Interviewer: An arginine stands out at this site, in a loop just past a helix. The target is an RNA-binding protein from Eubacteriales, possibly a single domain of it, and the binder is a nanobody, numbered sequentially along its chain.

The target sequence: MMERLPFEIGRAVQSRQGRDAGRCFVILQVVDEQFVMMADGLTRKLDHPKKKKVKHLHPKPCKMEGVAEGIASRQLLDSDLRKFLKANGLEIDQPLCKEG

The starting nanobody: QVQLVETGGGLVQAGGSLRLSCAASGNISSIDIMGWFRQAPGKQRELVAAIYSSGTIVYADSVKGRFTISRDNTKGSVYLQMNSLKPEDTAVYYCAAYIWDESGRFVDYWGRGTQVTVSS

Computed backbone of the complex, before any changes:
Amino acid sequence: MMERLPFEIGRAVQSRQGRDAGRCFVILQVVDEQFVMMADGLTRKLDHPKKKKVKHLHPKPCKMEGVAEGIASRQLLDSDLRKFLKANGLEIDQPLCKEG
Amino acid sequence: QVQLVETGGGLVQAGGSLRLSCAASGNISSIDIMGWFRQAPGKQRELVAAIYSSGTIVYADSVKGRFTISRDNTKGSVYLQMNSLKPEDTAVYYCAAYIWDESGRFVDYWGRGTQVTVSS
């Protein structure tokens, strides 16, 4: 079964553009049809995440569980984001190669 | 700036119901998350339920199936329907609102709280 990868809270994404190009993040909030809030716990932290257009993001097949709960309860940590990304091979800044 | 005012608390018998309301005023269109916390005497404040502007809802395990959170985004109001109340639900209930502001800073606002007392 082929599934579309939705832009949803907890979804890992890779940025296509700007200062964040090539880096991976976790979606913290879906603002509207065009924008999300995202963080990686390193360059974009939970208390100062980045608002990013979804068209500038590639969704990744992994999703972090418990993000919505952790944000609302104030128990989610920047280190939790870093651990999730590392566990999925996404922590390292990935150069934007033309082949992707 | 956002101001939050809770109403609907009170005394109720075990097994009963209450509906809490929280009215938000000020810059309500920018609120990303609204929710309810509670604090019983001698305990830490804990999340009860939250609702995201995207429609995502979360509940604490202890209230799941008994409490229902809902939100009226046009009024900036959030509601907590509390059914099958137990003495363990006795606490001060606080409304909270969270915003990631234009600079991206995470900012929270809190109401003054409303007392809920469940007698056996």
């Amino acid at each position: 079964m082929m599934e579309r990868l939705p832009f949803e809270i907890g979804r890992a994404v890779q940025s296509r553009q700007g200062r964040d190009a090539g880096r991976c993040f976790v979606i913290l909030q879906v603002v509207d049809e065009q924008f999300v809030m995202m963080a990686d716990g390193l360059t974009r932290k939970l208390d100062h995440p980045k608002k990013k257009k979804v068209k500038h993001l590639h969704p990744k097949p992994c999703k972090m569980e418990g993000v919505a709960e952790g944000i609302a309860s104030r128990q989610l940590l920047d280190s939790d984001l870093r651990k999730f990304l590392k566990a999925n091979g996404l922590e390292i800044d990935q150069p934007l190669c033309k082949e992707g | 700036q956002v101001q939050l005012v809770e109403t609907g608390g009170g005394l109720v018998q075990a097994g009963g119901s209450l509906r809490l309301s929280c009215a938000a005023s000020g810059n309500i269109s920018s609120i990303d998350i609204m929710g309810w916390f509670r604090q019983a005497p001698g305990k830490q404040r804990e999340l009860v339920a939250a609702i995201y502007s995207s429609g995502t809802i979360v509940y604490a395990d202890s209230v799941k199936g008994r409490f229902t959170i809902s939100r009226d985004n046009t009024k900036g109001s959030v509601y907590l329907q509390m059914n099958s109340l137990k003495p363990e639900d006795t606490a001060v209930y606080y409304c909270a609102a969270y915003i990631w502001d234009e600079s991206g800073r995470f900012v929270d606002y809190w109401g003054r709280g409303t007392q809920v007392t469940v007698s056996s």

How do they meet?

Designer: That arginine, target Arg74, forms a salt bridge with binder Asp108. The nanobody's CDR3 also reaches the target's Leu46 to Pro49 loop and the strands at Gln29 and Met37, while CDR2 and the framework cover the helix around Ala72. All structures here are computed, and every effect on binding is a judgment from a predicted interface, with nothing measured. The best design so far serves as the template for each mutant.

Interviewer: What happens with tryptophan 100 to methionine and serine 103 to glutamine, in CDR3?

Designer: The mutant comes out far behind in the prediction. Binder Trp100 lies against target Leu28, Gln29, Met37, Pro49 and Ile71 and hydrogen-bonds to the Leu46 backbone, while binder Ser103 bonds through its backbone to target His48. The mutant cannot be placed reliably, plausibly for lack of the broad ring.

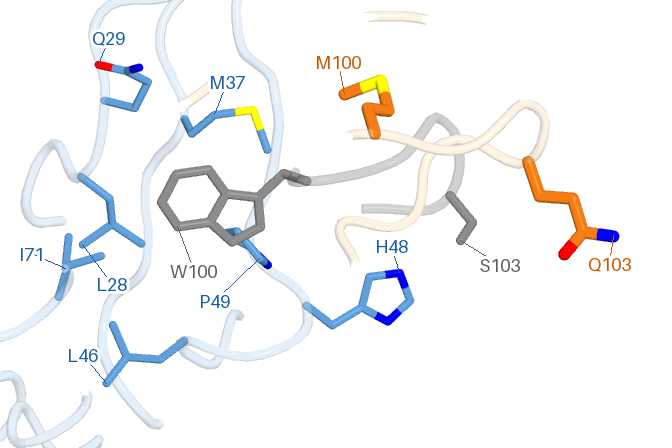
Tryptophan 100 to methionine and serine 103 to glutamine, overlaid on the template's pose near target Met37 and His48, with old side chains gray, new ones orange and target residues blue. Only one of the repeated predictions is pictured each time, with dashes for its possible hydrogen bonds; the text goes by what most predictions agree on, which may be fewer bonds.

Interviewer: And arginine 105 to glutamate with phenylalanine 106 to leucine?

Designer: These are predicted to impair binding. Binder Phe106 touches target Asp47, Ile71 and Arg74 and shares a backbone hydrogen bond with Asp47; leucine only grazes Arg74. Binder position 105 remains peripheral, but now carries a negative charge near target Asp47, which may add repulsion.

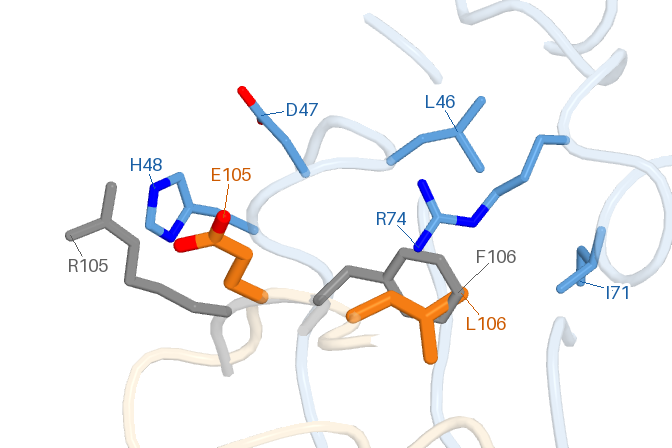
Arginine 105 to glutamate and phenylalanine 106 to leucine, with target Asp47, Ile71 and Arg74.

Interviewer: In CDR2, tyrosine 52 to asparagine and threonine 56 to valine?

Designer: That pair falls far behind in the prediction. Both original residues touch target Ile9, and binder Tyr52 also covers target Ala68 and bonds to its backbone. No dependable pose emerges, perhaps because small, polar asparagine suits this nonpolar patch poorly.

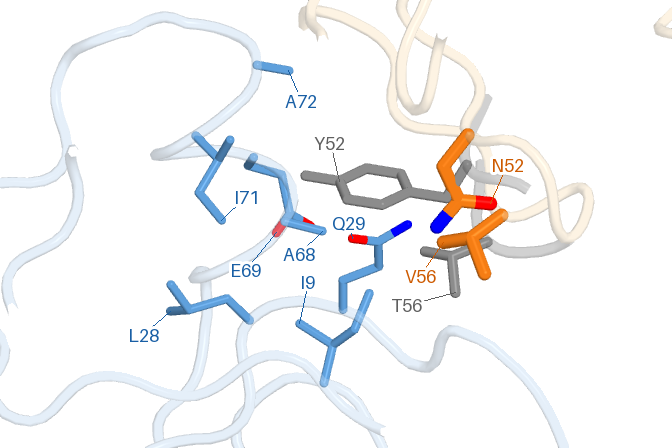
Tyrosine 52 to asparagine and threonine 56 to valine, with target Ile9 and Ala68.

Interviewer: What about aspartate 32 to serine, in CDR1, with tyrosine 52 to phenylalanine?

Designer: This mutant comes out ahead in the prediction and becomes the template. Binder Ser32 hydrogen-bonds to target Gln29 through its side chain, where aspartate used its backbone. Binder Phe52 gives up the bond to target Ala68, keeps the packing and adds Ile71. Either edit could be responsible, and the gain comes despite binder Trp100 losing its bond to target Leu46.

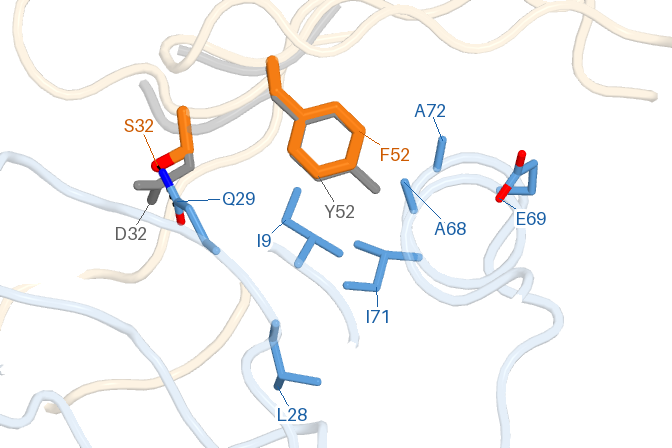
Aspartate 32 to serine and tyrosine 52 to phenylalanine, with target Gln29, Ala68 and Ile71.

Interviewer: Isoleucine 33 to phenylalanine, alongside tryptophan 100 to tyrosine?

Designer: Predicted binding is impaired. Binder Phe33 reaches target Ile71 and Ala72, where isoleucine hardly made contact, but Tyr100 misses target Leu28. Binder Tyr98 also loses its packing and backbone bond to target Ala72, so the added ring may be displacing a neighbor.

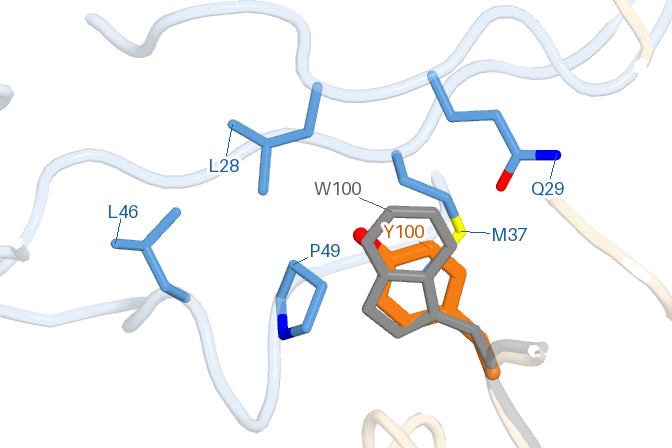
Tryptophan 100 to tyrosine, with target Leu28, Met37 and Pro49.

Interviewer: How about serine 53 to proline and tyrosine 98 to valine?

Designer: The prediction is about level, and the template stays. Binder Val98 keeps target Arg74 but lets go of Ala72. Binder Pro53 rests against target Gln29, which serine only brushed, and framework Phe37 gains target Arg74. These changes may cancel out.

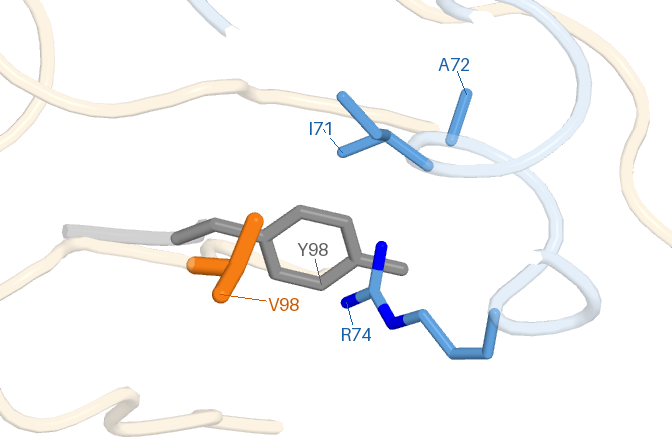
Tyrosine 98 to valine, with target Ala72 and Arg74.

Interviewer: Threonine 56 to serine with glycine 104 to leucine?

Designer: Together they come out behind in the prediction. Without threonine's methyl group, binder position 56 loses most of its contact with target Ile9. Binder Leu104 offers little in exchange, skimming only target His48 where glycine also skimmed Asp47 and Pro49.

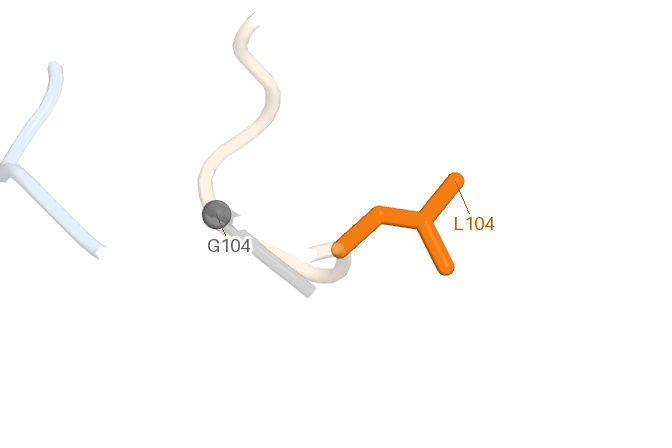
Glycine 104 to leucine, with the template overlaid on the mutant's pose and no target residue near enough to draw.

Interviewer: Serine 32 to valine and tyrosine 98 to tryptophan?

Designer: They are predicted to impair binding severely. Binder Val32 touches target Gln29 without serine's hydrogen bond, although binder Ser53 picks one up. Trp98 still meets target Ala72 and Arg74 but loses the bond to the Ala72 backbone. These shifts hardly explain so large a drop.

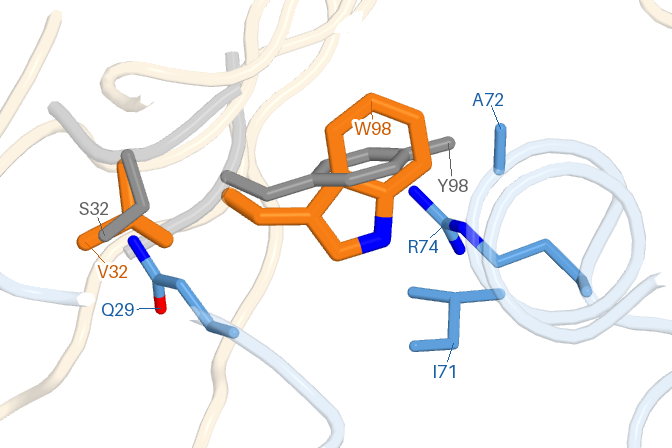
Serine 32 to valine and tyrosine 98 to tryptophan, with target Gln29, Ala72 and Arg74.

Interviewer: And serine 32 to isoleucine with serine 54 to glycine?

Designer: The prediction puts this mutant behind. Binder Ile32 swaps the hydrogen bond to target Gln29 for packing, with Ser53 again supplying a bond, and Gly54 loses serine's faint contact with target Ile9 and Val30. The glutamine's amide may prefer a polar partner at binder position 32.

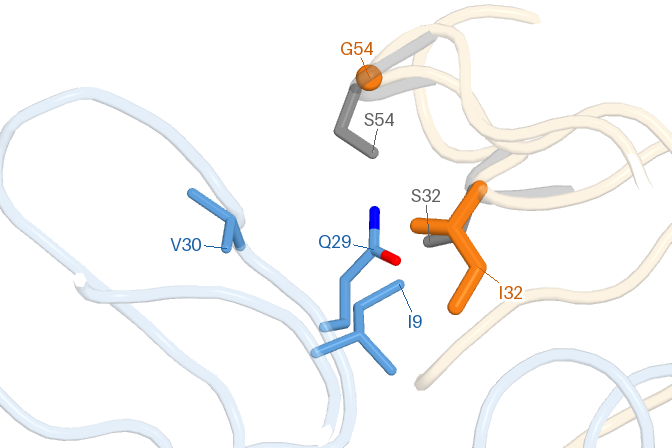
Serine 32 to isoleucine and serine 54 to glycine, with target Ile9, Gln29 and Val30.

Interviewer: Tryptophan 100 to isoleucine, paired with aspartate 108 to tryptophan?

Designer: This pairing is predicted to impair binding. Binder Ile100 retains only target Met37, and Trp108 leans on target Arg74 in place of the salt bridge. Binder Tyr98 loses its hold too. New contacts from binder Phe37, Phe52 and Val58 apparently cannot compensate.

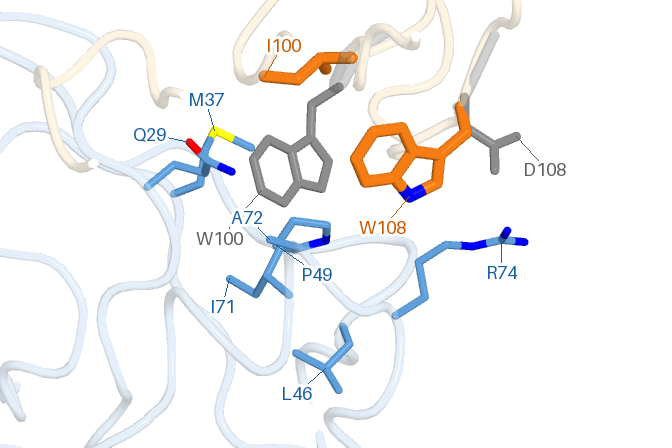
Tryptophan 100 to isoleucine and aspartate 108 to tryptophan, with target Met37, Pro49 and Arg74.

Interviewer: Threonine 56 to lysine and phenylalanine 106 to threonine?

Designer: Predicted binding is essentially unchanged, so neither is kept. Binder Lys56 shifts from target Ile9 to Ala68. Thr106 leaves target Ile71 and Arg74 but keeps the backbone bond to Asp47 and nestles against it, while binder Phe37 picks up Arg74. The ring at binder position 106 seems dispensable.

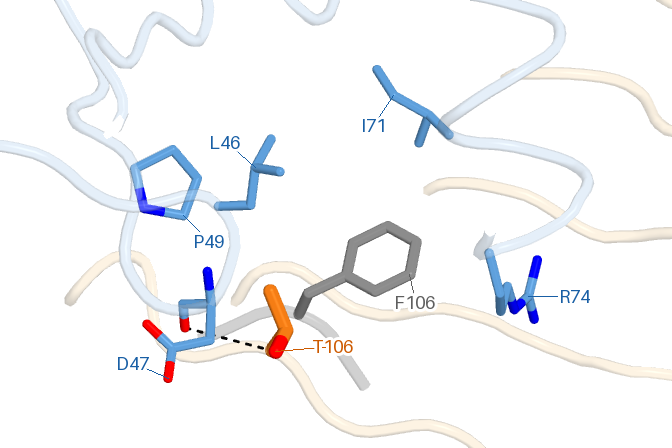
Phenylalanine 106 to threonine, with target Asp47, Ile71 and Arg74.

Interviewer: Phenylalanine 52 to valine with tyrosine 98 to asparagine?

Designer: The mutant lands far behind in the prediction. Binder Val52 keeps target Ile9 but loses Ala68 and Ile71, and Asn98 abandons target Ala72 and Arg74, merely grazing Ile71. Shrinking both rings probably leaves too much of the helix uncovered.

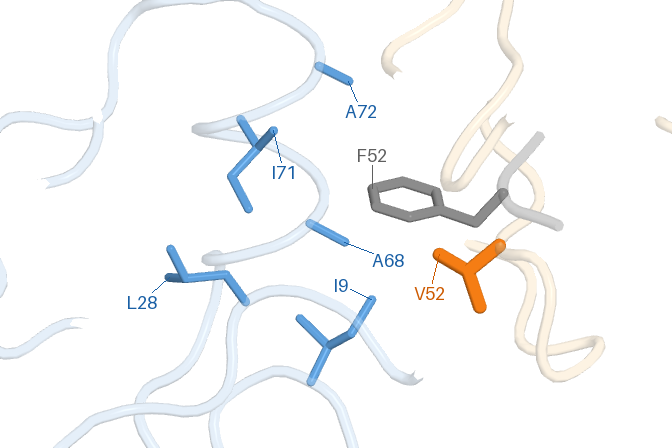
Phenylalanine 52 to valine, with target Ile9, Ala68 and Ile71.

Interviewer: What of phenylalanine 52 to tyrosine with tyrosine 98 to tryptophan?

Designer: Binding is predicted to be greatly impaired. The template's rings cover the target helix from Ala68 to Ala72, but the mutant has no trustworthy pose. Tyr52 is accommodated in the starting nanobody and both Trp98 mutants fall sharply, so I suspect tryptophan's bulk.

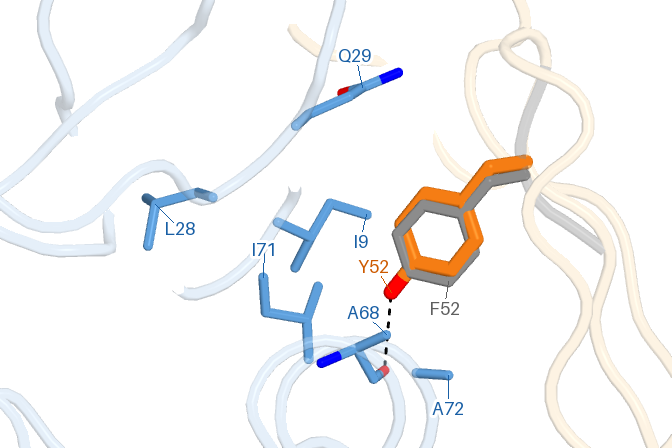
Phenylalanine 52 to tyrosine, with target Ile9, Ala68 and Ile71.

Interviewer: Phenylalanine 52 to lysine and glycine 104 to phenylalanine?

Designer: These come out far behind in the prediction, with the placement uncertain. Lysine would bring a charge to the nonpolar patch of target Ile9, Ala68 and Ile71. Phenylalanine adds bulk where glycine just brushed the target's His48 loop. Either could be responsible.

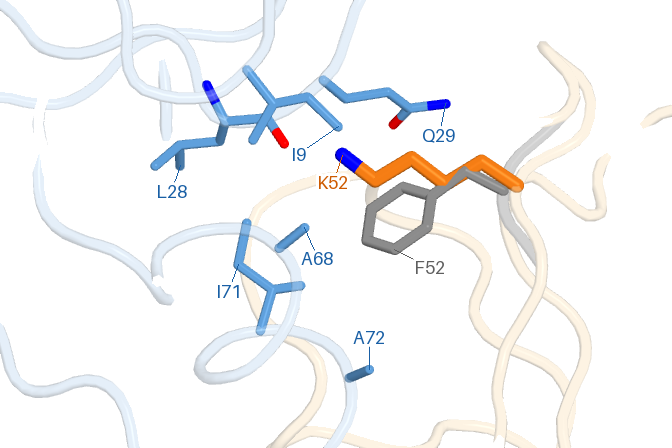
Phenylalanine 52 to lysine, overlaid on the template's pose, with target Ile9, Ala68 and Ile71.

Interviewer: And phenylalanine 52 to isoleucine with glycine 104 to serine?

Designer: The predicted effect is impaired binding, despite some new contacts elsewhere. Binder Ile52 holds target Ile9 and Ala68 but misses Ile71, and Ser104, like glycine, scarcely meets the target loop. Being nonpolar may not suffice at binder position 52 without a ring's reach.

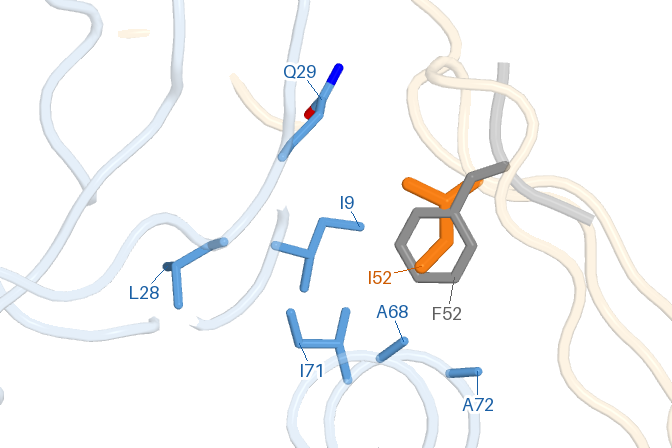
Phenylalanine 52 to isoleucine, with target Ile9, Ala68 and Ile71.

Interviewer: Valine 58 to asparagine and tryptophan 100 to threonine?

Designer: That mutant trails far behind in the prediction and has no reliable pose. Binder Val58 normally sits against target Ala68 and Glu69, and Trp100 spans target Leu28, Gln29, Met37 and Pro49. Polar replacements probably weaken both patches at once.

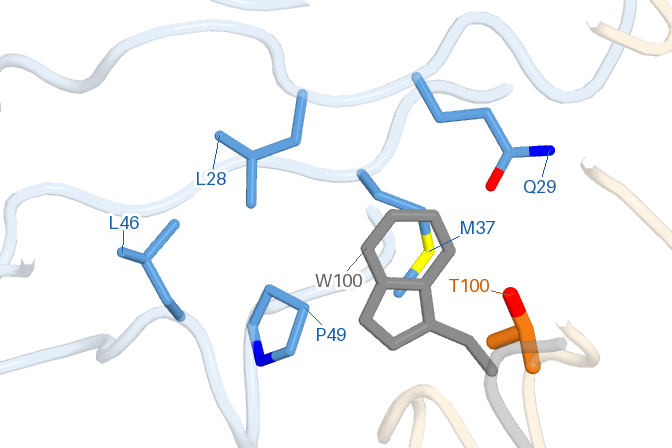
Tryptophan 100 to threonine, overlaid on the template's pose, with target Leu28, Met37 and Pro49.

Interviewer: Serine 103 to glutamate with glycine 104 to asparagine?

Designer: They are predicted to improve binding, and both enter the template. Binder Glu103 preserves the backbone bond to target His48, Asn104 reaches target Met37, which glycine did not, and Ser53 bonds to target Gln29. Target Lys50 and Lys51 nearby might favor a negative charge, though no salt bridge appears and the edits cannot be separated.

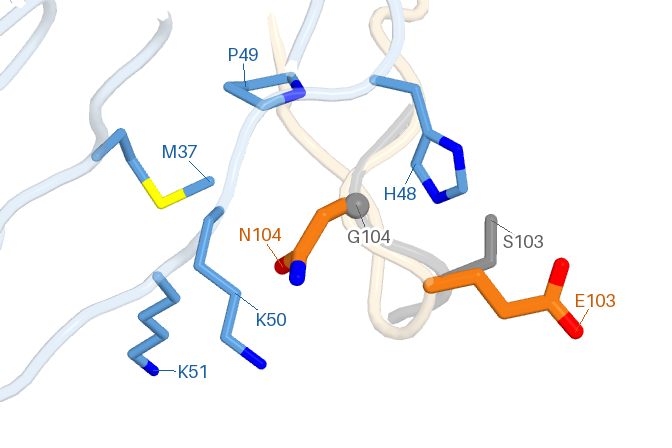
Serine 103 to glutamate and glycine 104 to asparagine, with target Met37, His48, Lys50 and Lys51.

Interviewer: Phenylalanine 52 to tyrosine with tyrosine 98 to leucine?

Designer: This one comes out behind in the prediction. Binder Tyr52 regains the bond to the target's Ala68 backbone but loses Ile71. Leu98 gives up tyrosine's bond and packing at target Ala72, and only brushes Ile71 and Arg74.

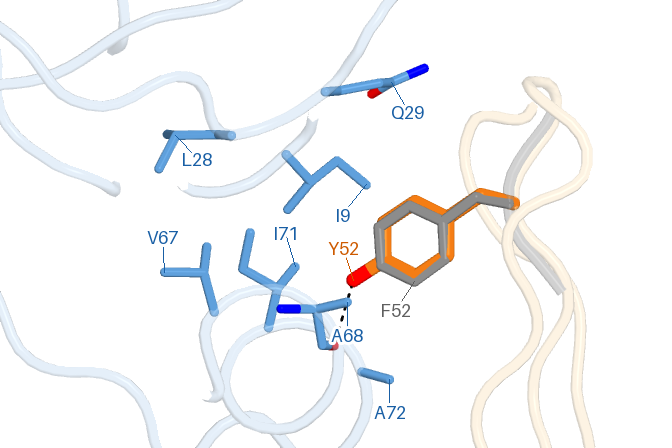
Phenylalanine 52 to tyrosine, with target Ile9, Ala68 and Ile71.

Interviewer: And tyrosine 98 to leucine with phenylalanine 106 to proline?

Designer: The prediction puts it ahead, making it the template. Binder Leu98 again makes little contact, and Pro106 keeps its packing against target Asp47 while losing the backbone bond and Arg74. Binder Phe37 takes up target Arg74, and Phe52 and Val58 close onto target Ala72, though Trp100 loses target Leu28. Proline may stiffen CDR3 usefully. Since Leu98 appears in this mutant and the previous one, their partner edits seem to decide the difference.

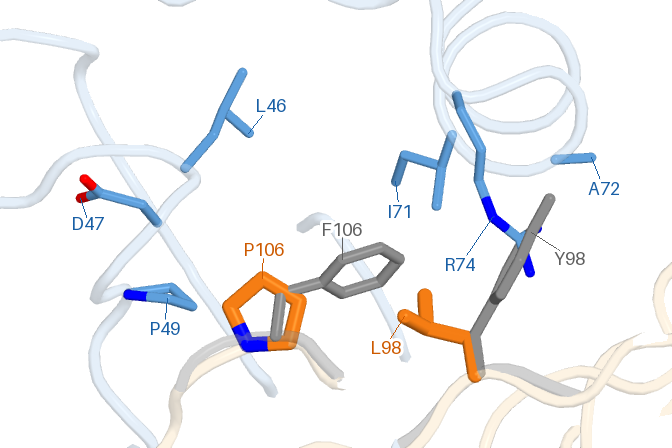
Tyrosine 98 to leucine and phenylalanine 106 to proline, with target Asp47, Ala72 and Arg74.

Interviewer: Which design is best overall?

Designer: That last mutant, far ahead of the start in the prediction and with a confidently modelled interface. It carries Ser32, Phe52, Leu98, Glu103, Asn104 and Pro106.

Its sequence: QVQLVETGGGLVQAGGSLRLSCAASGNISSISIMGWFRQAPGKQRELVAAIFSSGTIVYADSVKGRFTISRDNTKGSVYLQMNSLKPEDTAVYYCAALIWDEENRPVDYWGRGTQVTVSS

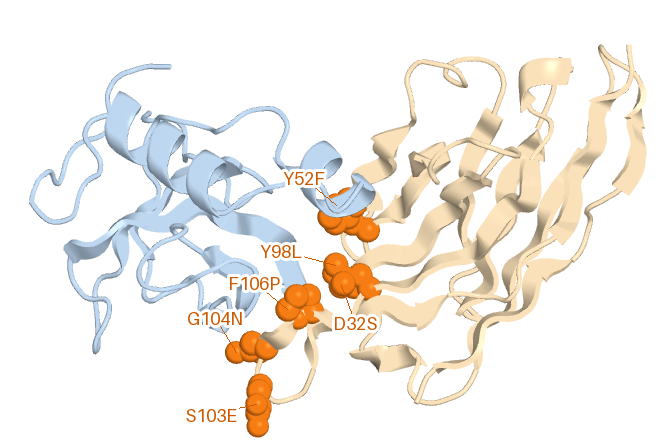
The whole final complex, with the target pale blue, the binder pale orange and side chains that differ from the start as orange spheres.

Interviewer: So what does this target want from a binder?

Designer: The predictions favor nonpolar cover for target Ile9 and the helix, from binder Phe52 supported by Val58, Phe37 and Leu47. They favor tryptophan at binder position 100, against target Met37 and Pro49, and small hydrogen-bonding side chains at 32 and 53 for target Gln29. In the best design, binder Glu103, Asn104 and Pro106 line the target's loop and Met37, Arg105 bonds to target His48 and the Asp47 backbone, and Asp108 pairs with target Arg74.

Because every edit comes paired, the cautions are inferences. On the binder, the predictions discourage nonaromatic residues at 52, smaller ones at 100, tryptophan at 98, branched nonpolar side chains at 32 and bulky nonpolar ones at 104.